Nanobody variants against bacterial small ribosomal subunit protein bS16

Target, bS16: MLMIRLRRGGAKQNPVYRVVVSDSRKDTQADYLDQVGFYNPNVEPPEIRLDLEKVEKWQSQGAGVSETVQSLIRKAQQQP

Starting nanobody: QLQLQESGPGLVKPSETLSLTCTVSGGGSVNTIYYNGWIRQPPGKGLEWIGHIGFGGSTSYEPSLENRVTISVDTSKNQFSLKLSSVTAADTAVYYCARSFHRRSFDHRGQGTLVTVSS

Predicted structure:
């Protein structure tokens, strides 16, 4: 079962995240199939980058979207 | 490449229901992160937002139309639709289906289809 979800990186006190497509049954730090975005919560406003073409492609192939990534998407959709 | 195509009757009688369908093709899908929705342009006026549906099935409609409008999705046909009930001459317009990442924007739209409300 493929899922678009956050994969943590960066420093322990200043994490950054890759938005990745991976097997939802495995740990988020395991191998992933593709990276579709980036999230840096350490800046204001938070940096959210999404490759919308890739996200749509994976969703059309049956990938789910984690609740955390859904929240990021909604936040990005509200930006001008 | 992504394409949106409107279809439906071009002439609707007053008090009846306007019904349009948008077919998404060229690699796009109606069940993704995009909003899929409808806008219209009455003769001699600017574009008016009608409403949209998001990938969770949530709908949002223009408040003045809310009681007459329904937007729905058919994922098996990769289509979404508009029904606008109880039409009057004021509903005569060019109707566009549209798709956007941002709320109330129009990143992609179809060519438009004229719907005339007349007896």
């Amino acid at each position: 079962m493929l899922m678009i979800r956050l994969r943590r990186g960066g420093a322990k006190q200043n994490p950054v995240y890759r938005v990745v497509v991976s097997d939802s049954r495995k740990d988020t730090q395991a191998d992933y199939l593709d990276q579709v975005g980036f999230y840096n919560p350490n800046v204001e406003p938070p940096e959210i980058r999404l490759d919308l073409e890739k996200v749509e492609k994976w969703q059309s192939q049956g990938a789910g979207v984690s609740e955390t990534v859904q929240s990021l998407i909604r936040k990005a959709q509200q930006q001008p | 490449q992504l394409q949106l195509q409107e279809s439906g009757p071009g002439l609707v009688k007053p008090s009846e229901t306007l019904s349009l369908t948008c077919t998404v093709s060229g690699g796009g899908s109606v069940n993704t992160i995009y909003y899929n929705g409808w806008i219209r342009q009455p003769p001699g006026k600017g574009l008016e937002w009608i409403g949209h549906i998001g990938f969770g099935g949530s709908t949002s409609y223009e408040p003045s139309l809310e009681n007459r409008v329904t937007i729905s999705v058919d994922t098996s046909k990769n289509q979404f639709s508009l029904k606008l009930s109880s039409v009057t001459a004021a509903d005569t317009a060019v109707y566009y289906c549209a798709r956007s990442f941002h709320r109330r924007s129009f990143d992609h739209r179809g060519q438009g289809t004229l719907v005339t409300v007349s007896s």

The site is a mostly helical surface where the target's hydrophobic Leu52, Val55, Ile73 and Ala76 lie among polar Glu56, Gln59, Gln70 and Gln77. The starting binder covers the hydrophobic part with Ile33 of CDR1 and Phe101 of CDR3, while Phe55 of CDR2 rests on target Gln70. Numbering is sequential along each chain, not by an antibody scheme.

Binding has not been measured, and every structure and outcome here is a computed prediction. Each design makes replacements in the template, the best binder so far, and is compared with it.

1. Thr32 to Leu, in CDR1, comes out behind the starting template in the prediction. The threonine lies against target Glu56 and Gln59, and with leucine the binder has no reliable placement. A larger, purely hydrophobic side chain may suit these polar neighbours poorly.

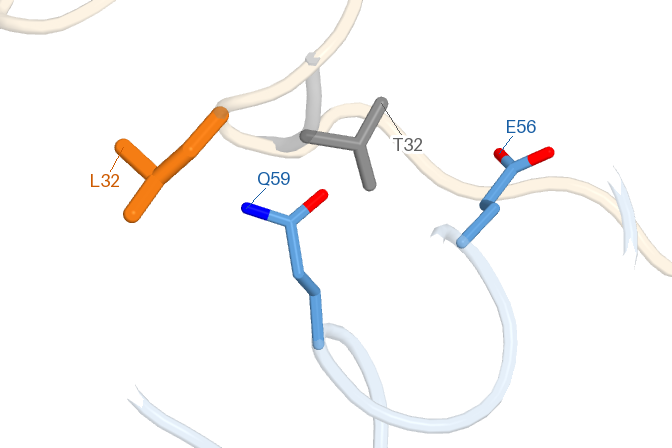
Thr32 to Leu laid onto the template's pose, with the old side chain gray, the new one orange, and target Glu56 and Gln59 blue. The close-ups each come from a single predicted structure, whose polar contacts are dashed; the description keeps to bonds found in a majority of the models.

2. Thr32 to Phe with Phe101 to Pro also falls behind, and the modelled complex is uncertain. Phe101 covers target Leu52, Ile73, Ala76 and Gln77, and its backbone hydrogen bonds to that glutamine. Proline removes the aromatic ring and constrains the backbone, though either replacement could be responsible.

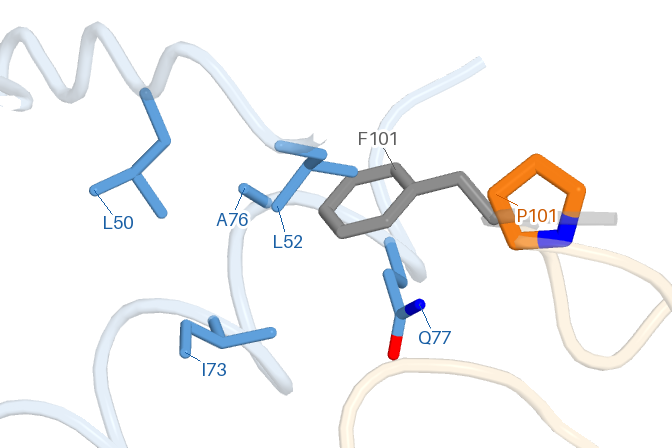
Phe101 to Pro beside target Leu52, Ile73, Ala76 and Gln77.

3. Gly28 to His in CDR1 and His102 to Arg in CDR3 come out far ahead in the prediction. His28 rests on target Glu56 and hydrogen bonds to it, where glycine hardly reaches. Arg102 keeps histidine's hydrogen bond to the target backbone at Gln79, trades the one at Gln77 for Ala76, and meets Pro80. The backbone of binder Ser29 switches from target Glu56 to Ser60. Longer polar side chains may help at both positions, and both enter the template.

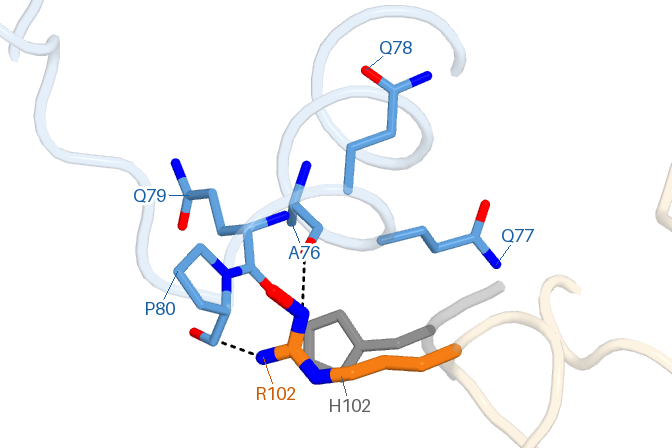
His102 to Arg along target Ala76 through Pro80.

4. Reverting Arg102 to His puts the design behind. The hydrogen bond to the target backbone returns from Ala76 to Gln77, and binder Thr32 leaves target Glu56 and Gln59. With His28 held constant, arginine is favored in this template, perhaps for its reach.

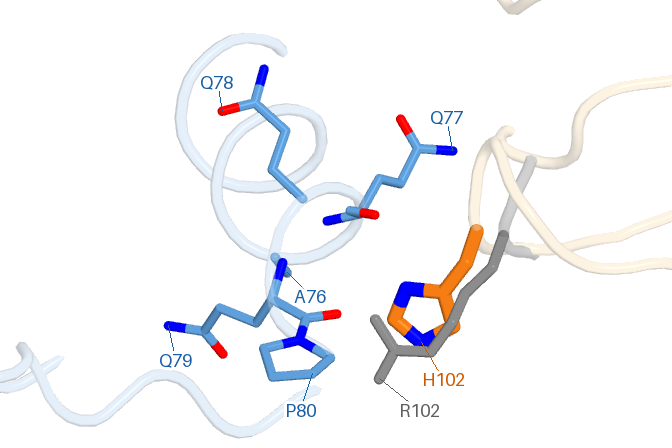
Arg102 to His along target Ala76 through Pro80.

5. Thr32 to His, Arg102 to Thr and Arg103 to Leu together land far behind. No dependable pose emerges. Threonine is probably too short for Arg102's bonds to the target backbone, and binder Arg103 has no stable contact to lose, but the effects cannot be separated.

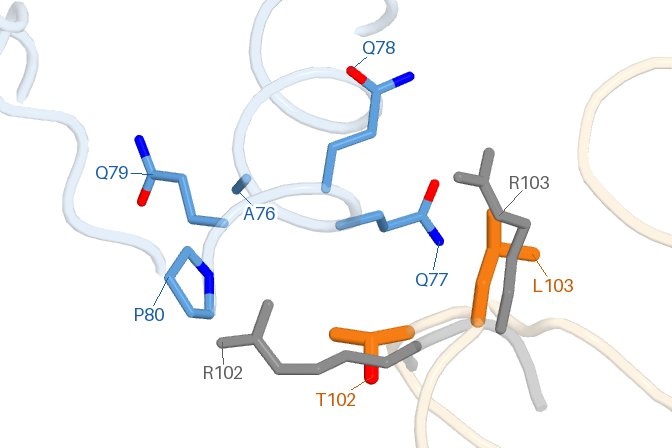
Arg102 to Thr and Arg103 to Leu laid onto the template's pose, near target Ala76 through Pro80.

6. The prediction places His28 to Tyr with Thr32 to Ser behind the template. Tyr28 still touches target Glu56 but lacks histidine's hydrogen bond, and Ser32, a methyl group smaller, no longer meets target Gln59. Binder Ser29 also leaves target Ser60, suggesting a looser fit along CDR1.

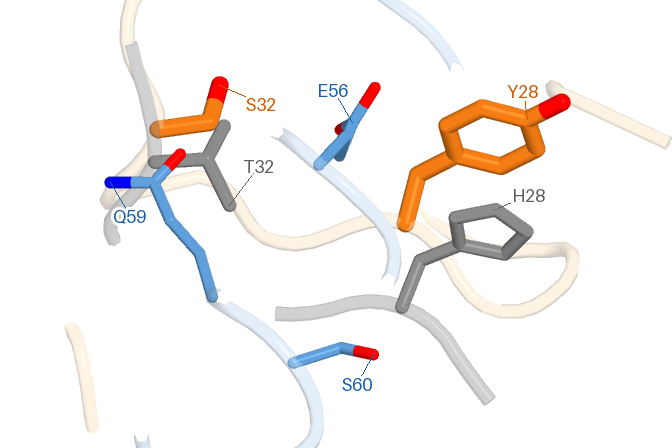
His28 to Tyr and Thr32 to Ser with target Glu56, Gln59 and Ser60.

7. Tyr35 to Leu in CDR1, Phe55 to Ile and Arg102 to His come out ahead. Leu35 keeps tyrosine's contact with target Gln77. Where the phenylalanine meets only target Gln70, Ile55 adds Val65 and Ile73, and its backbone hydrogen bonds to target Arg74. His102 retains just the bond to target Gln79, while binder Arg103 now pairs backbone to backbone with target Gln77 and leans on Gln78. Binder Tyr34 gains target Leu52. Wider hydrophobic coverage plausibly contributes, and all three replacements carry forward.

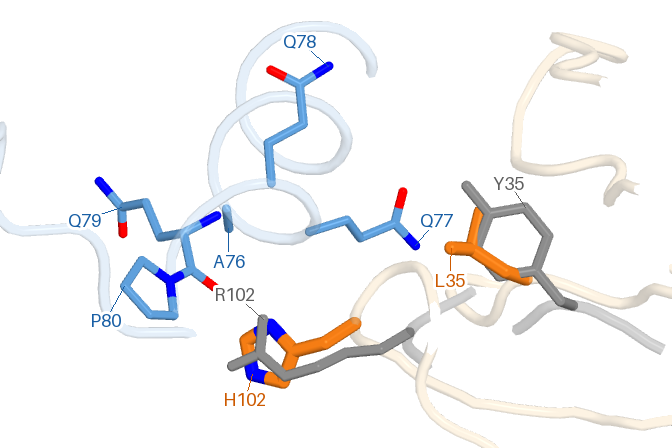
Arg102 to His and Tyr35 to Leu near target Ala76 through Pro80.

8. With Phe101 to Leu, the design drops far behind in the prediction. Leucine keeps target Leu52 but lies against acidic Glu53 and Glu56 instead of Ala76 and Gln77. The pose shifts, and binder His28 loses its hydrogen bond. Hydrophobicity alone seems insufficient without the broad ring.

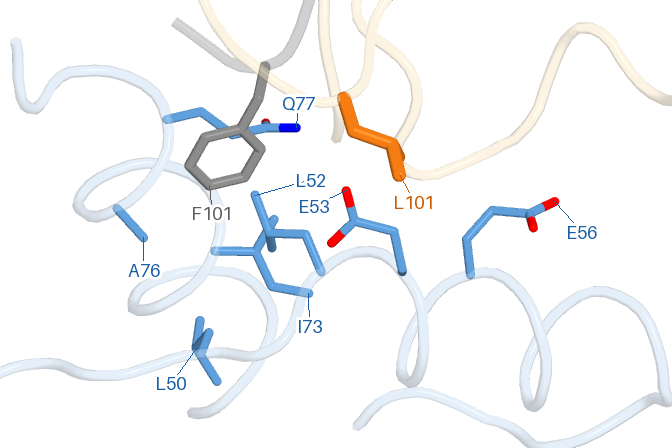
Phe101 to Leu among target Leu52, Glu53, Glu56, Ala76 and Gln77.

9. Ser29 to Ala, Asn31 to Val and Tyr34 to Thr, all in CDR1, come out far behind, with no trustworthy pose. Ser29 and Asn31 only graze the target, whereas Tyr34 lies on target Leu52. Losing that ring is a plausible cause, though it is not tested alone.

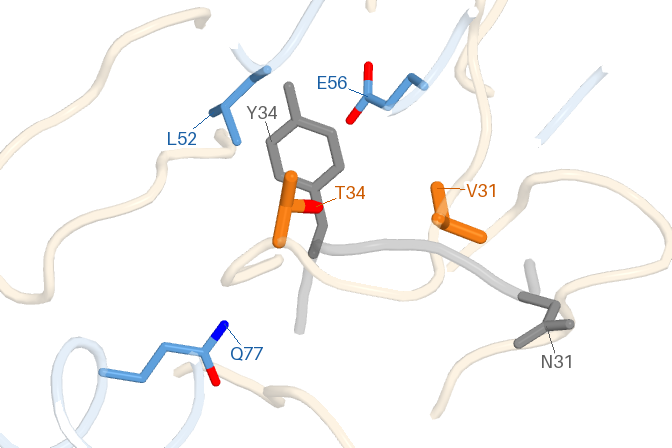
Tyr34 to Thr and Asn31 to Val with target Leu52, Glu56 and Gln77.

10. Returning Ile55 to Phe leaves the design behind. The ring touches target Val65 and Gln70 but misses Ile73, and the backbone bond to target Arg74 disappears. This isolates a contribution from isoleucine in design 7, whose compact, branched shape probably fits better against the helix.

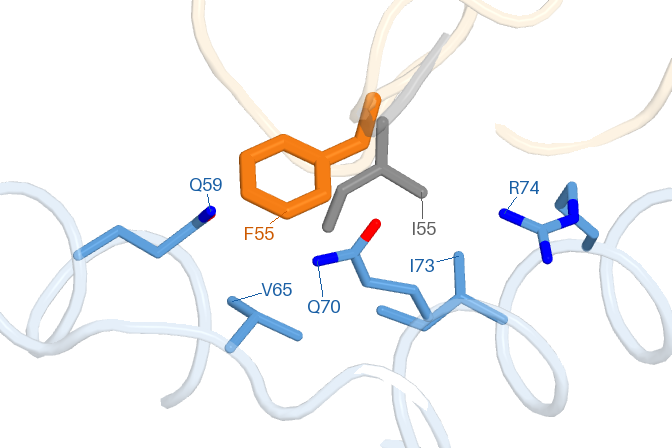
Ile55 to Phe beside target Val65, Gln70, Ile73 and Arg74.

11. Gly56 to Thr in CDR2, with Arg99 to His and Arg103 to Lys in CDR3, finishes far behind. The binder's position becomes uncertain. In the template, Gly56 brushes target Gln70, Arg99 forms a salt bridge with target Glu56, and Arg103 lies along target Gln77 and Gln78. Shorter, mostly neutral histidine is unlikely to keep that bridge, although any of the replacements may matter.

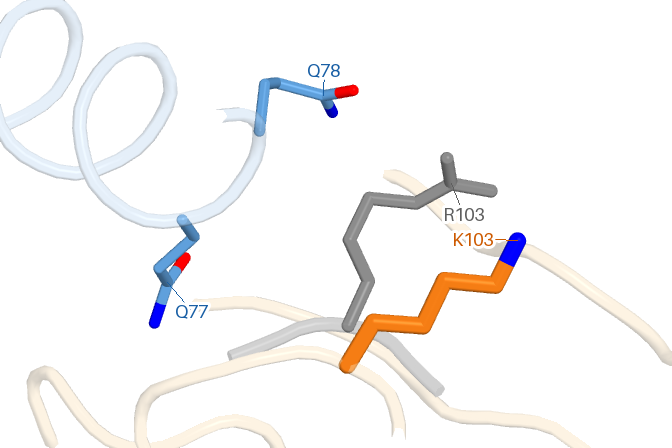
Arg103 to Lys beside target Gln77 and Gln78.

12. Ser29 to Leu with Tyr34 to Asp comes out far behind in the prediction and yields no reliable complex. Ser29 has little contact to lose. Aspartate would replace the ring on target Leu52 with a negative charge near target Glu56, a likely mismatch with both.

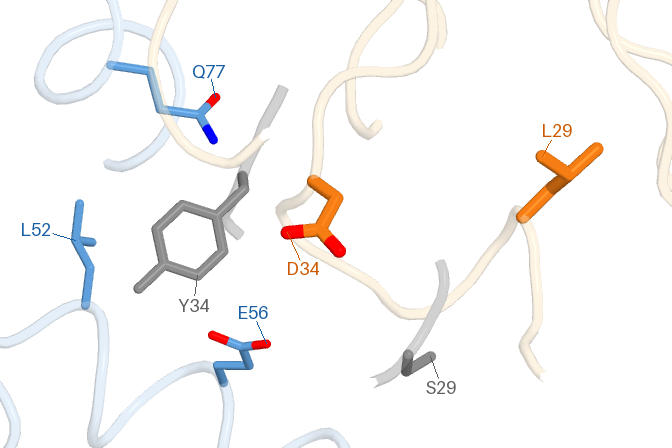
Tyr34 to Asp and Ser29 to Leu with target Leu52, Glu56 and Gln77.

13. Combining Ile33 to Thr, Tyr34 to Ala and Ile55 to His sends the design far behind. The original side chains collectively cover target Leu52, Val55, Val65 and Ile73. Smaller or more polar ones presumably cover this hydrophobic surface poorly, but the pose is too uncertain to show how.

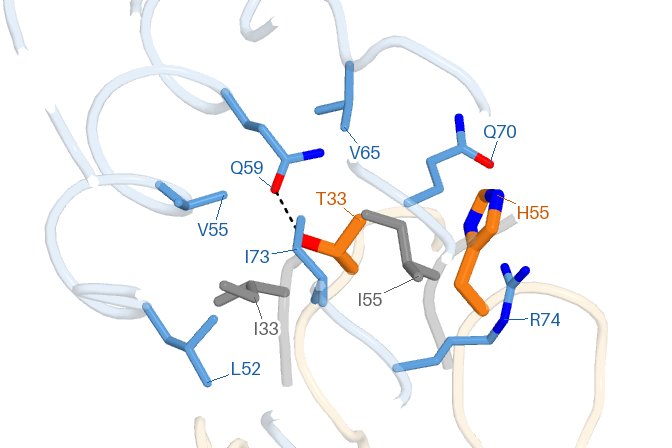
Ile33 to Thr and Ile55 to His facing target Leu52, Val55, Val65 and Ile73.

14. Leu35 to Val with His102 to Phe ranks behind the template. Valine scarcely reaches target Gln77. Phe102 lies against target Gln77 and Gln79, but its ring cannot supply histidine's hydrogen bond. Binder Arg103 also loses target Gln78.

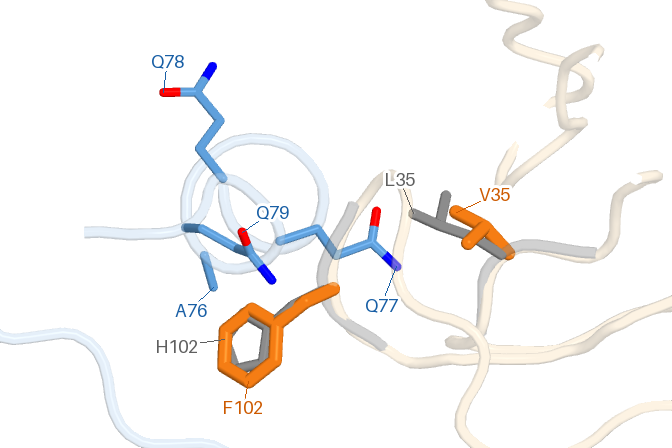
His102 to Phe and Leu35 to Val near target Ala76 through Gln79.

15. The prediction puts Ile33 to Met far behind. Methionine keeps target Ile73 and reaches Val65, but gives up Leu52, Val55 and the backbone bond to Gln59. Binder Ile55 also loses its bond to target Arg74. A long, flexible side chain apparently seats the loops less well than a branched one.

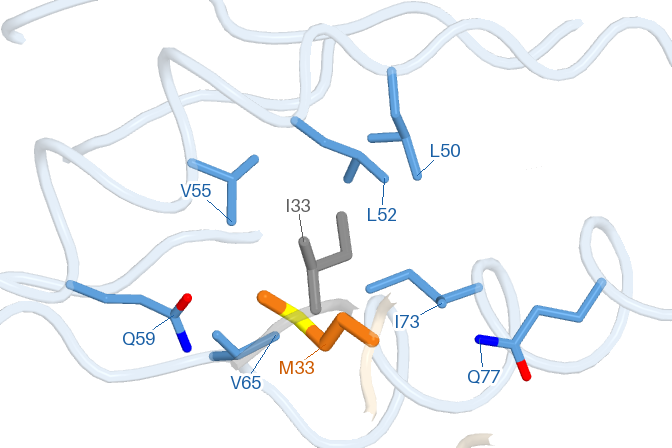
Ile33 to Met among target Leu52, Val55, Gln59, Val65 and Ile73.

16. Leu35 to Val alone comes out behind. As in design 14, contact with target Gln77 fades and binder Arg103 leaves target Gln78. Leucine's extra length seems useful, and the earlier setback cannot be assigned to Phe102.

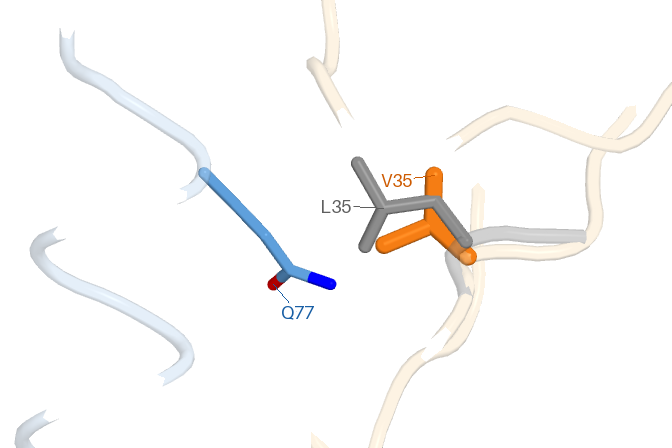
Leu35 to Val beside target Gln77.

17. Ile33 to Val with Leu35 to Gly falls behind in the prediction. Valine preserves isoleucine's contacts and adds target Glu56, whereas glycine offers almost nothing to target Gln77. Binder Ile55 loses its bond to target Arg74. Shortening position 35 is the likelier cause, in line with design 16.

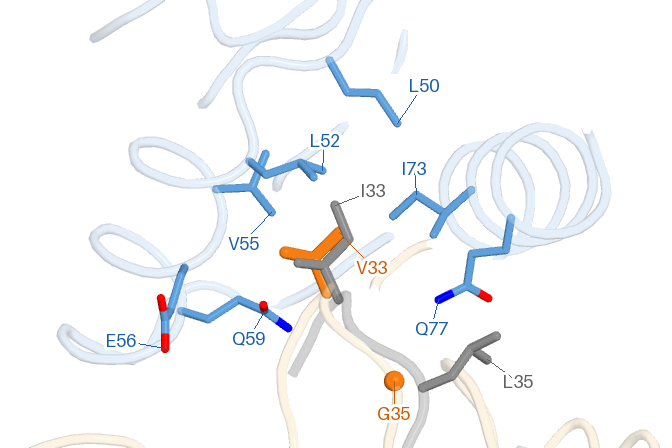
Ile33 to Val and Leu35 to Gly with target Leu52, Val55, Ile73 and Gln77.

18. Arg99 to His, Phe101 to Tyr and Arg103 to Leu end up far behind. His99 loses the salt bridge to target Glu56. Tyr101 stays on target Leu52 and bonds through its backbone to Gln77, but no longer covers that residue or Ala76. Leu103 keeps only its backbone pairing. The cost may be spread across CDR3.

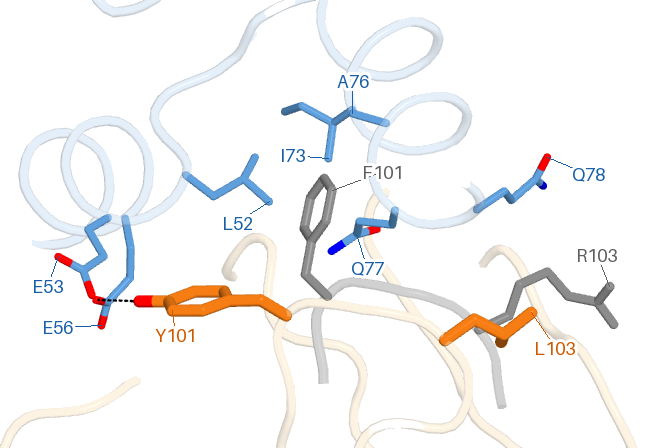
Phe101 to Tyr and Arg103 to Leu with target Leu52, Ala76, Gln77 and Gln78.

19. Ser29 to Arg comes out ahead in the prediction and is kept. Serine only skims target Glu56, and arginine has no lasting target contact, so direct contacts do not explain the gain. Elsewhere, binder Asn31 and Tyr34 gain hydrogen bonds to target Gln59 and Glu56, respectively. Binder His28 loses its hydrogen bond, and Ile33 loses target Leu52 and Gln59. A rearranged CDR1, or added positive charge near an acidic patch, might be responsible.

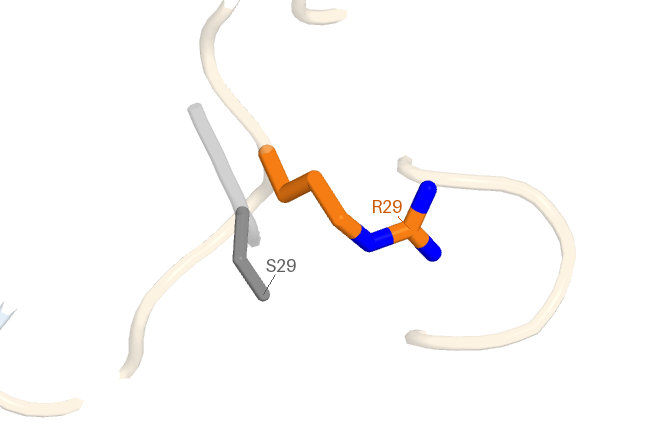
Ser29 to Arg, with no target residue close enough to be drawn.

Design 19 is the best overall and comes out far ahead of the start in the prediction. It carries Gly28 to His, Ser29 to Arg, Tyr35 to Leu and Phe55 to Ile.

Final nanobody: QLQLQESGPGLVKPSETLSLTCTVSGGHRVNTIYLNGWIRQPPGKGLEWIGHIGIGGSTSYEPSLENRVTISVDTSKNQFSLKLSSVTAADTAVYYCARSFHRRSFDHRGQGTLVTVSS

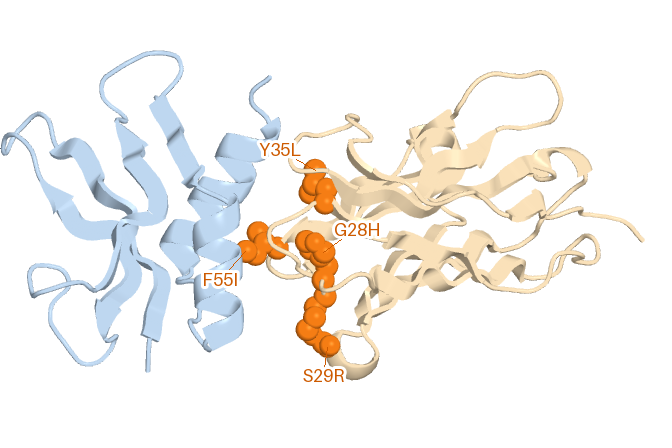
The whole final complex, with the target pale blue, the binder pale orange and side chains that differ from the start as orange spheres.

Against this target, the predictions favor a hydrophobic core of particular shape: branched Ile33 on target Val55 and Ile73, aromatic Phe101 across target Leu52, Ile73, Ala76 and Gln77, and compact Ile55 against target Gln70, Ile73 and Arg74. Binder position 35 does best with enough length to reach target Gln77, as leucine has. Tyr34 offers a ring to target Leu52 and a hydrogen bond to Glu56, although it is never replaced alone.

Around that core, the favored design hydrogen bonds through Asn31 to target Gln59, and through His102 and the Arg103 backbone to the target backbone at Gln79 and Gln77. Arginine also suits binder position 102 in an earlier template and appears to help indirectly at 29. The predictions disfavor methionine at binder position 33, leucine at 101, phenylalanine at 55, valine at 35 and leucine at 32. Designs that remove Tyr34 or Arg99 also fare poorly, though that evidence comes only from combined replacements.